A lone tryptophan lay at the edge of the binding site, on a helical surface where acidic side chains mingled with arginines and small hydrophobic patches. The target was a bacterial GntR family transcriptional regulator, and the binder was a nanobody (VHH) of 118 residues.

Target sequence: MIRADIIAGRHPAGGHLREEQLAEAIGVSRTPVREALRRLAAEGLIKFVPNHGAFVNSWSADDLRKIFDLRALLESTAAGQAAPRMTPQAIDRLRELAAGMVELADHRAEGYLERISDLNRAFHDIIMKTADNERLSGSVVRTIEFPIVHRTFQRYRPADLRRSLNHHWELIDAFEARDAEWASAVMRAHVLAAKHVMLSRSPSAGEGDAAAAPRPPARRVKRPTGRL

Starting nanobody: QVQLVESGGGLVQPGGSLRLSCVDSRSLVSISLPNWYRQAPGKERELVAALGSRIEPIYADSVKGRFTISRDNAKNTVYLQMRDLKPEDTAVYYCNLLNIYTRKSAPWGQGTQVTVSS

The predicted pose of the binder on its target:
Amino acid sequence: MIRADIIAGRHPAGGHLREEQLAEAIGVSRTPVREALRRLAAEGLIKFVPNHGAFVNSWSADDLRKIFDLRALLESTAAGQAAPRMTPQAIDRLRELAAGMVELADHRAEGYLERISDLNRAFHDIIMKTADNERLSGSVVRTIEFPIVHRTFQRYRPADLRRSLNHHWELIDAFEARDAEWASAVMRAHVLAAKHVMLSRSPSAGEGDAAAAPRPPARRVKRPTGRL
Amino acid sequence: QVQLVESGGGLVQPGGSLRLSCVDSRSLVSISLPNWYRQAPGKERELVAALGSRIEPIYADSVKGRFTISRDNAKNTVYLQMRDLKPEDTAVYYCNLLNIYTRKSAPWGQGTQVTVSS
Repeated sequence: MIRADIIAGRHPAGGHLREEQLAEAIGVSRTPVREALRRLAAEGLIKFVPNHGAFVNSWSADDLRKIFDLRALLESTAAGQAAPRMTPQAIDRLRELAAGMVELADHRAEGYLERISDLNRAFHDIIMKTADNERLSGSVVRTIEFPIVHRTFQRYRPADLRRSLNHHWELIDAFEARDAEWASAVMRAHVLAAKHVMLSRSPSAGEGDAAAAPRPPARRVKRPTGRL
Repeated sequence: QVQLVESGGGLVQPGGSLRLSCVDSRSLVSISLPNWYRQAPGKERELVAALGSRIEPIYADSVKGRFTISRDNAKNTVYLQMRDLKPEDTAVYYCNLLNIYTRKSAPWGQGTQVTVSS
């Protein structure tokens, strides 16, 4: 599963994805590999560089700063708009998701970060749906880069992860109180804390590998393909 | 005074089945996220399954499709149905309850030993 390997970090950010090598490793022909790579590119996990092939997406520090700043604005606004609209049923779903993420974090089964990322996405999706603001939701979807969210979790130290999970509980408290300003403040802090982790901590081990070296040619523009 | 009592373990051959039970004397199953963990010799305790009423069950990749978590709120009992057991499933199995309102887990019970050997 090429997607799972990228998410797990077995194909480093900026790394070159060679069809022949992938086909051999998986034990299939190059055609299904090529189709898988096209789907990954549509999802934003990889990009095709003309005359150079397929590469795992990477983001500069400046790109990350801009993405997180916009996420903080949009997601905090959405949390504030969701707070007065929360139903008891939606809050209980958020409680179960938050509890599930705690259980995964405390016991660290293989692949637990990918699972936490999935539950985190479901948690935030409930907030977006509850905000009932289609223009805002569309902007959030275009701004959130799932690989960046997953890589943020990979960079968390135990204390960072604990803080992140505690933000989910505090969001639930704010939603229970129907306090829009409180919900917005917590979401903003949550996103900005993630920004700090992502920007302040270079990959501490193996930084001389593909994550740093295989940048695409000088300019690239992320296209909004298949992200709708 | 154990609040969670696991049972149903034993010795089984590869490919066999077992059903584990966990009874909670404090009657907290209905307001918790019930879960099962296991700890093999020399390894850390790992999450096997977690069951919510409002979310899809969570399974470790190694047990997906073979294990099923369920509960009976009236009996304050959580179950783990294990099928197609493999030697690597050998471990002490523990249940736990994470109360979704207080956000606290129950103390660990003694667990139940599952041994899969030919």

All structures and all effects of sequence changes were computed, not measured. Each round altered the working design, meaning the best one up to that point. Numbering ran sequentially along each chain and followed no antibody scheme.

## Round 1: L33N

The nanobody's L33, in CDR1, rested against target A99 and was changed to asparagine. The predicted effect was strongly unfavorable for binding. The variant could not be placed reliably on the target and was dropped. Asparagine is close to leucine in size, but the methyl group of an alanine offers its amide no hydrogen bond, so the substitution probably spoiled a close nonpolar fit.

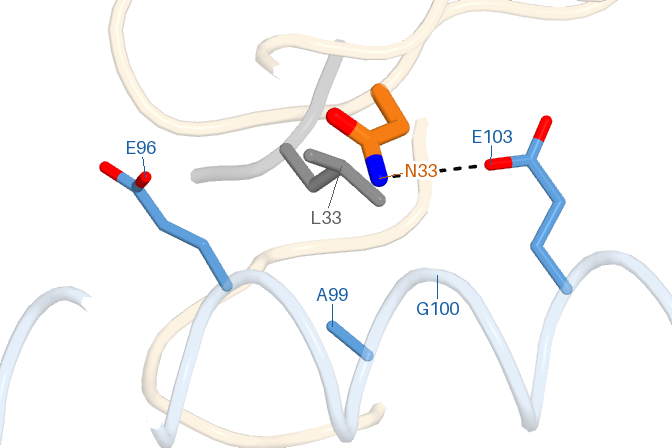
L33N is shown with the old side chain in gray, the new one in orange, and target E96, A99, G100 and E103 in blue. Only one of the repeated predictions is pictured each time, with dashes for its possible hydrogen bonds; the text goes by what most predictions agree on, which may be fewer bonds.

## Round 2: I100V

In CDR3, I100 lay against target R95. The I100V variant, set against the working design, was predicted to be a much weaker binder. Its position on the target was uncertain, and isoleucine stayed. The carbon stem of an arginine can serve as a packing surface, and valine, one carbon smaller than isoleucine, may have fallen short of it.

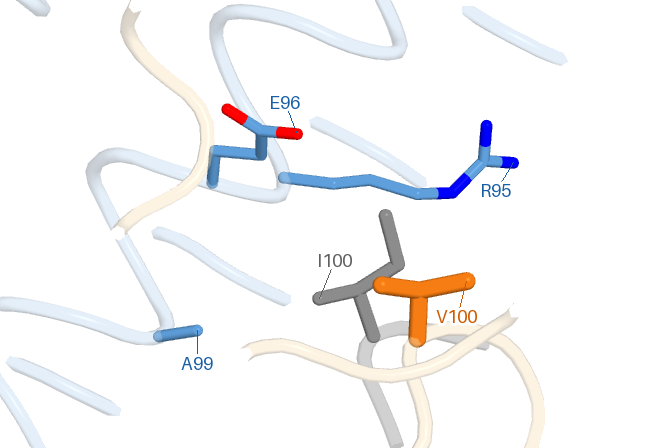
I100V is overlaid on the earlier design's pose, beside target R95, E96 and A99.

## Round 3: R103S

The nanobody's R103, also in CDR3, leaned on the target's tryptophan, W169, and formed a salt bridge with target D173. R103S gave a far worse binder in the prediction. No dependable complex emerged, and arginine was retained. Serine has neither the length to lie along an indole ring nor the charge to pair with aspartate, so both interactions were presumably lost.

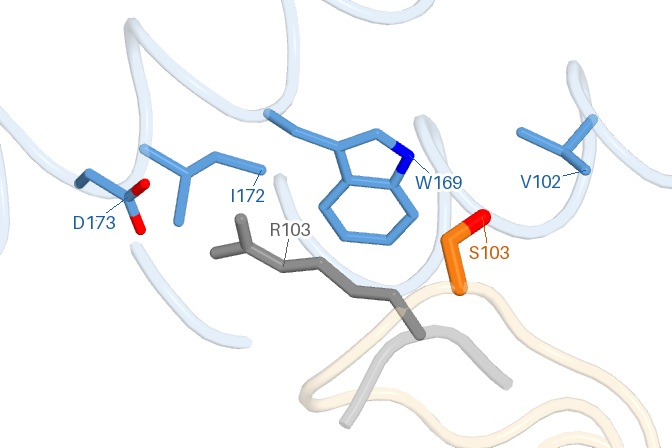
R103S is superimposed on the earlier design's pose, near target V102, W169, I172 and D173.

## Round 4: I55L

In CDR2, I55 contacted target E96 and L97 and made a backbone hydrogen bond with E96. Introduced into this binder, I55L was a large setback for predicted binding. The variant had no well-defined placement and was discarded. Because leucine and isoleucine are isomers, the result suggested that the branching of the side chain mattered here, beyond its hydrophobicity.

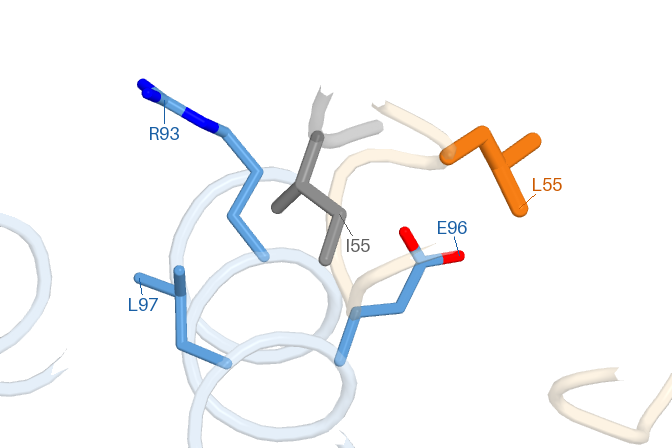
I55L is laid onto the earlier design's pose, with target R93, E96 and L97.

## Round 5: R54Y

The neighboring CDR2 residue, R54, lay across target D92, R93 and E96, with salt bridges to both acids and a backbone hydrogen bond to E96. R54Y was computed to be affinity-enhancing, and it entered the working design.

Tyrosine kept the packing and the backbone bond but gave up the salt bridges. Elsewhere, binder S53 lost a hydrogen bond to target E96, and binder L98 lost touch with target V102. These losses did not explain the gain. Possibly the ring covered the surface well without bringing a positive charge near target R93, and exposed salt bridges often contribute little because water competes for both partners.

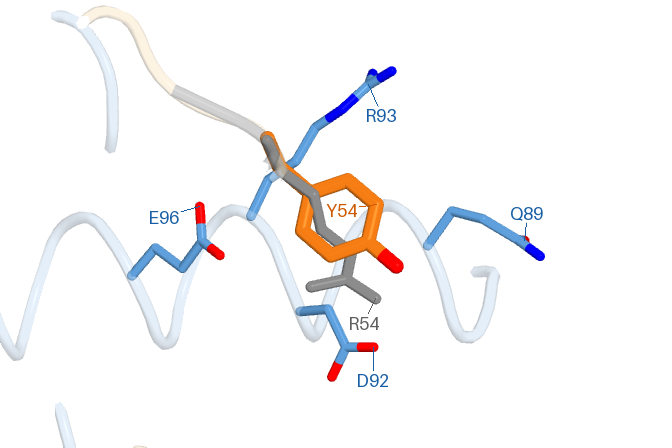
R54Y is shown with target Q89, D92, R93 and E96.

## Round 6: R103G

Glycine replaced the CDR3 arginine that engaged target W169 and D173. The modelled effect of R103G was highly unfavorable for binding. No trustworthy arrangement of the two proteins was found, and the working design stood. As with serine, the likely cause was the loss of both packing and charge pairing, and glycine may also have loosened the loop.

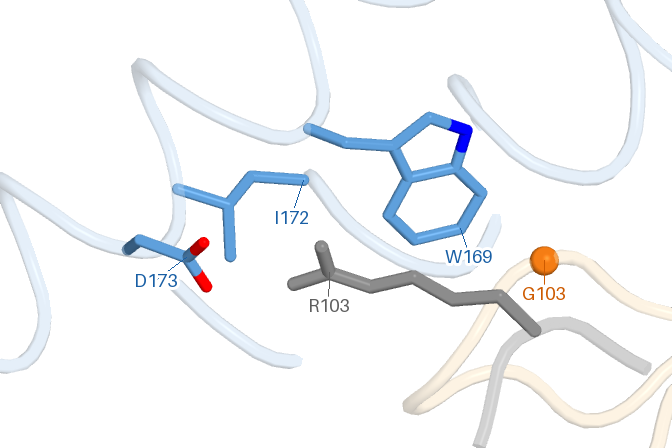
R103G appears beside target W169, I172 and D173.

## Round 7: L33Y/Y59D

Before this pair of substitutions, L33 in CDR1 touched target A99, and Y59 in CDR2 made a backbone hydrogen bond with target R115. Compared with the working design, L33Y/Y59D was expected to bind far more weakly. Its contacts could not be read with confidence, and neither change was kept. Tyrosine may have been too bulky beside A99, or aspartate may have unsettled CDR2, but the two effects could not be separated.

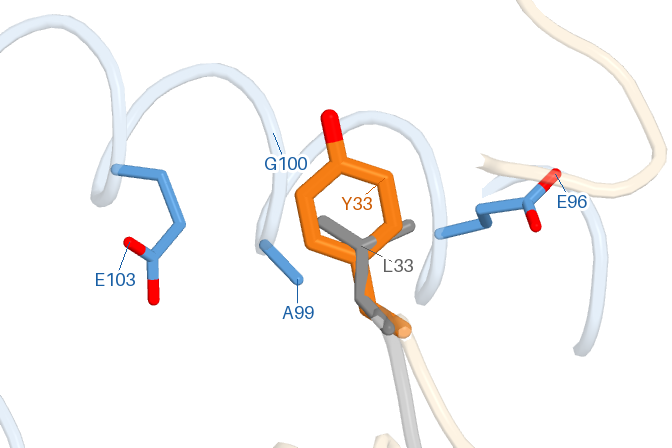
L33Y is shown with target E96, A99, G100 and E103.

## Round 8: Y101D

Y101 in CDR3 formed a hydrogen bond with target D92 and rested on target R95. Y101D made a much worse binder by prediction. The model settled on no convincing complex, so tyrosine remained. Although aspartate could in principle pair with R95, it removed the ring and probably put a negative charge too close to D92.

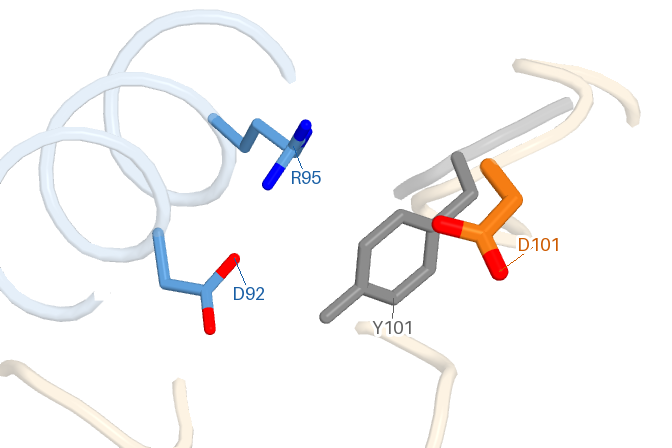
Y101D is overlaid on the earlier design's pose, next to target D92 and R95.

## Round 9: L33F/R103G

This round changed binder L33, which contacted target A99, together with binder R103, the partner of target W169 and D173. In the working design, L33F/R103G was a major setback for computed binding. The variant docked without any certainty and was set aside. R103G alone had already done severe damage, so the round said little about phenylalanine at position 33.

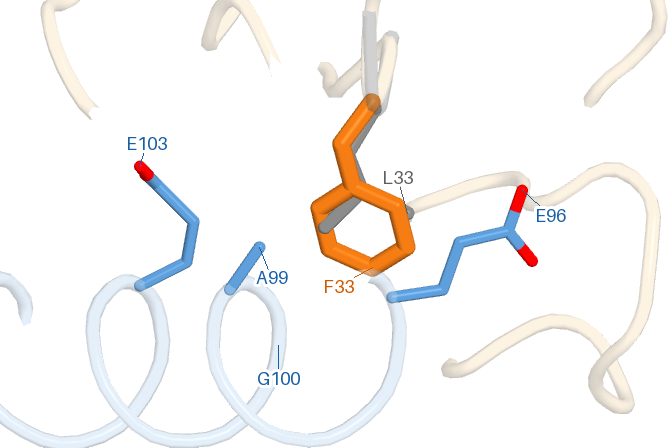
L33F is superimposed on the earlier design's pose, with target E96, A99, G100 and E103.

## Round 10: Y59A/R103N

Alanine replaced binder Y59, which had a backbone hydrogen bond with target R115, and asparagine replaced binder R103 at target W169 and D173. The prediction marked Y59A/R103N as sharply affinity-reducing. No reliable interface was obtained, and both changes were dropped. Like serine and glycine, asparagine lacks the reach and charge of arginine, which could account for the result, although losing the ring at position 59 may have contributed.

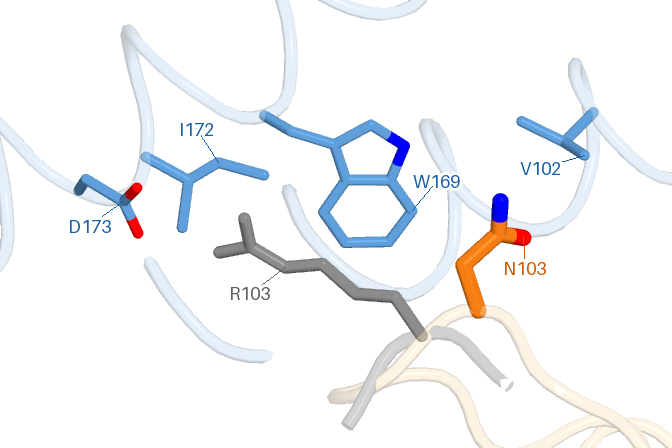
R103N is shown near target V102, W169, I172 and D173.

## Round 11: I55M

Binder I55, with its packing against target E96 and L97 and its backbone bond to E96, became methionine. The expected effect on binding was very unfavorable. The binding geometry was left in doubt, and isoleucine was kept. Methionine and leucine both lack a branch at the beta carbon, so this stretch of CDR2 may have depended on the stiff, compact shape of isoleucine.

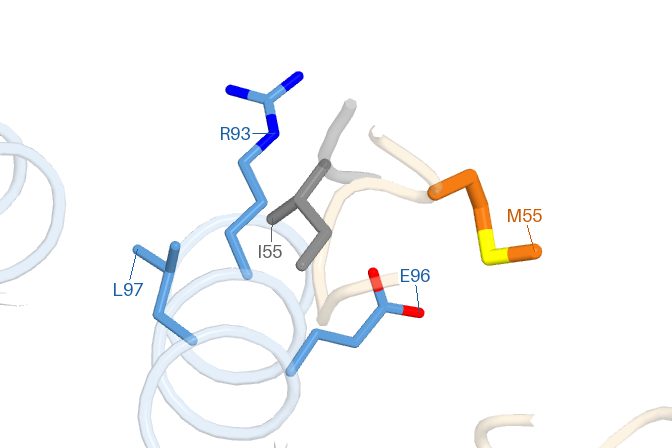
I55M is laid onto the earlier design's pose, beside target R93, E96 and L97.

## Round 12: G52R

G52 in CDR2 only grazed target E96. Set against the working design, the G52R variant was modelled as a far weaker binder. It found no secure position on the target and was not carried forward. A nearby glutamate does not guarantee a salt bridge: there may have been no room for arginine, or the loop may have needed backbone angles that glycine adopts most easily.

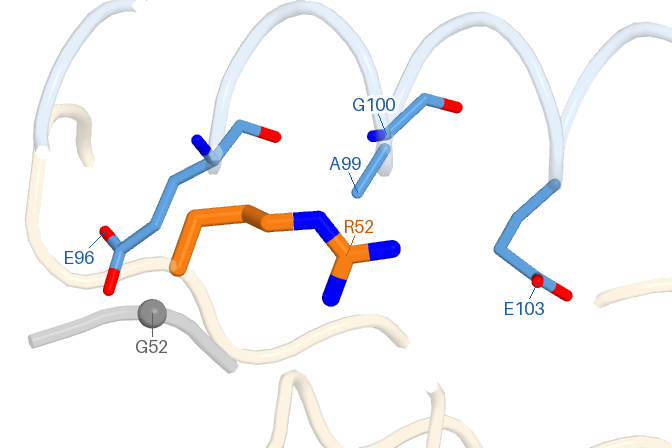
G52R is overlaid on the earlier design's pose, with target E96, A99, G100 and E103.

## Round 13: S105R

S105 in CDR3 made only glancing contact with target E103. S105R yielded a better predicted binder and joined R54Y in the working design.

The new arginine formed salt bridges with target E103 and D106, about one helical turn apart. Binder N35 also gained a hydrogen bond to E103. Around target H107, framework residue E46 gained packing and L47 a backbone hydrogen bond, while binder Y37 lost its packing there. The long cationic side chain probably helped by reaching an acidic pair that serine had left largely unused.

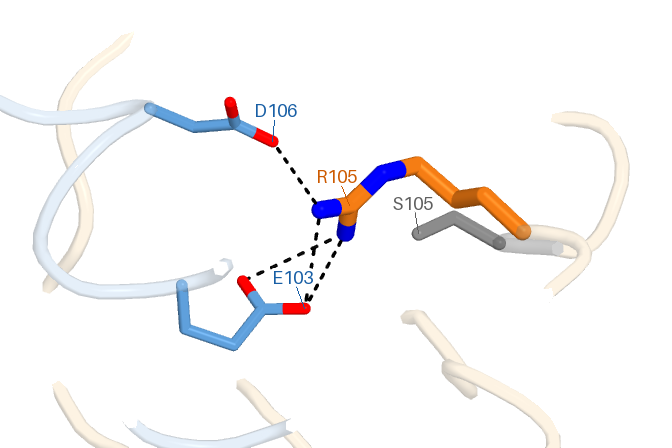
S105R is shown with target E103 and D106.

## Round 14: I55M/R105Y

Binder I55 sat against target E96 and L97, and the newly acquired R105 bridged target E103 and D106. Introduced together, I55M/R105Y was a setback for predicted binding, and neither substitution was adopted.

Methionine contacted target L104 and L119 instead of the former partners. Tyrosine lay against D106 and hydrogen-bonded to it, but the salt bridges were gone. In the framework, Y37 gained a hydrogen bond to target H107, D61 came near the like-charged target E110, and E46 and L47 lost their packing with target H107 and E103, respectively. Lost charge pairing was a plausible cause, but I55M had fared badly alone, so either change could have been responsible.

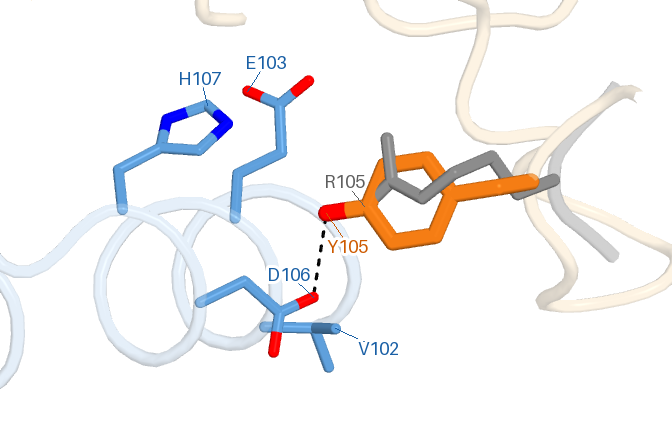
R105Y appears with target V102, E103, D106 and H107.

## Round 15: S53D/I100L

S53 in CDR2 made a backbone hydrogen bond with target E96, and I100 in CDR3 rested on target R95. S53D/I100L was predicted to enhance affinity, and both substitutions were kept.

Leucine maintained the contact with R95 and extended it to E96. Aspartate preserved the backbone bond but placed its negative charge near that same glutamate, and binder Y101 lost its hydrogen bond to target D92. Broader packing by leucine may have outweighed these costs, which would fit the poor showing of the smaller valine. Neither substitution was tested alone, however, so neither could be given the credit.

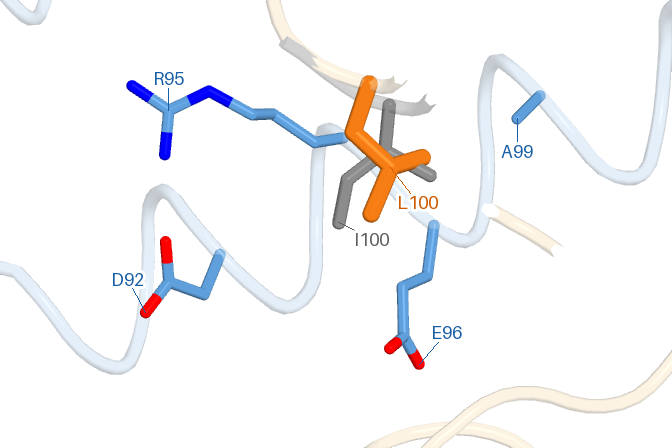
I100L is shown with target D92, R95, E96 and A99.

## What the predictions favored

The best design overall came from round 15. It carried S53D/R54Y/I100L/S105R, had a confidently modelled interface, and was predicted to bind far better than the starting nanobody.

Final nanobody: QVQLVESGGGLVQPGGSLRLSCVDSRSLVSISLPNWYRQAPGKERELVAALGDYIEPIYADSVKGRFTISRDNAKNTVYLQMRDLKPEDTAVYYCNLLNLYTRKRAPWGQGTQVTVSS

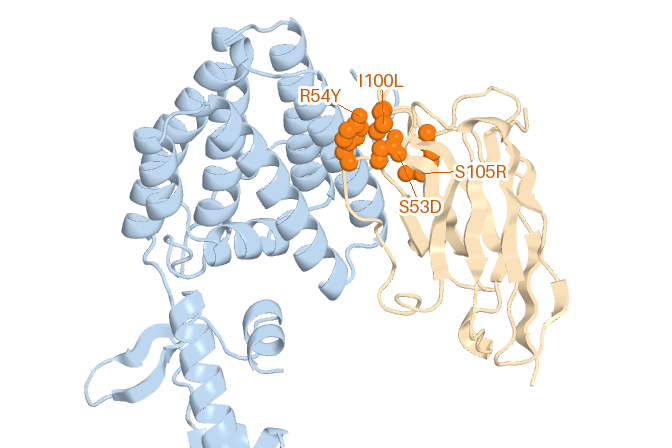
The whole final complex is shown with the target in pale blue, the binder in pale orange, and the side chains that differ from the start as orange spheres.

The predictions favored long, positively charged side chains at two CDR3 positions: R103 against target W169 and D173, and R105 at target E103 and D106. Every variant that removed either arginine fared worse. Positive charge was not favored everywhere, since tyrosine outperformed arginine at binder position 54, over target D92, R93 and E96.

Along the target helix from R95 to A99, the preference was for closely fitted hydrophobic or aromatic side chains: leucine at binder position 33, isoleucine at 55, leucine or isoleucine at 100, and tyrosine at 101. Other contacts in the final model were never tested by substitution, including binder L98 on target A99, V102 and E103, hydrogen bonds from binder N35 and Y37 to target E103, and a salt bridge from binder D61 to target R115.

On the binder, the predictions argued against a short polar residue at 33, a bulky one at 52, an acid at 101, and trimming the side chain at 100 or 103. Even conservative exchanges at 55 were disfavored, which suggested that this surface asked for the shape of a side chain as much as for its chemical class.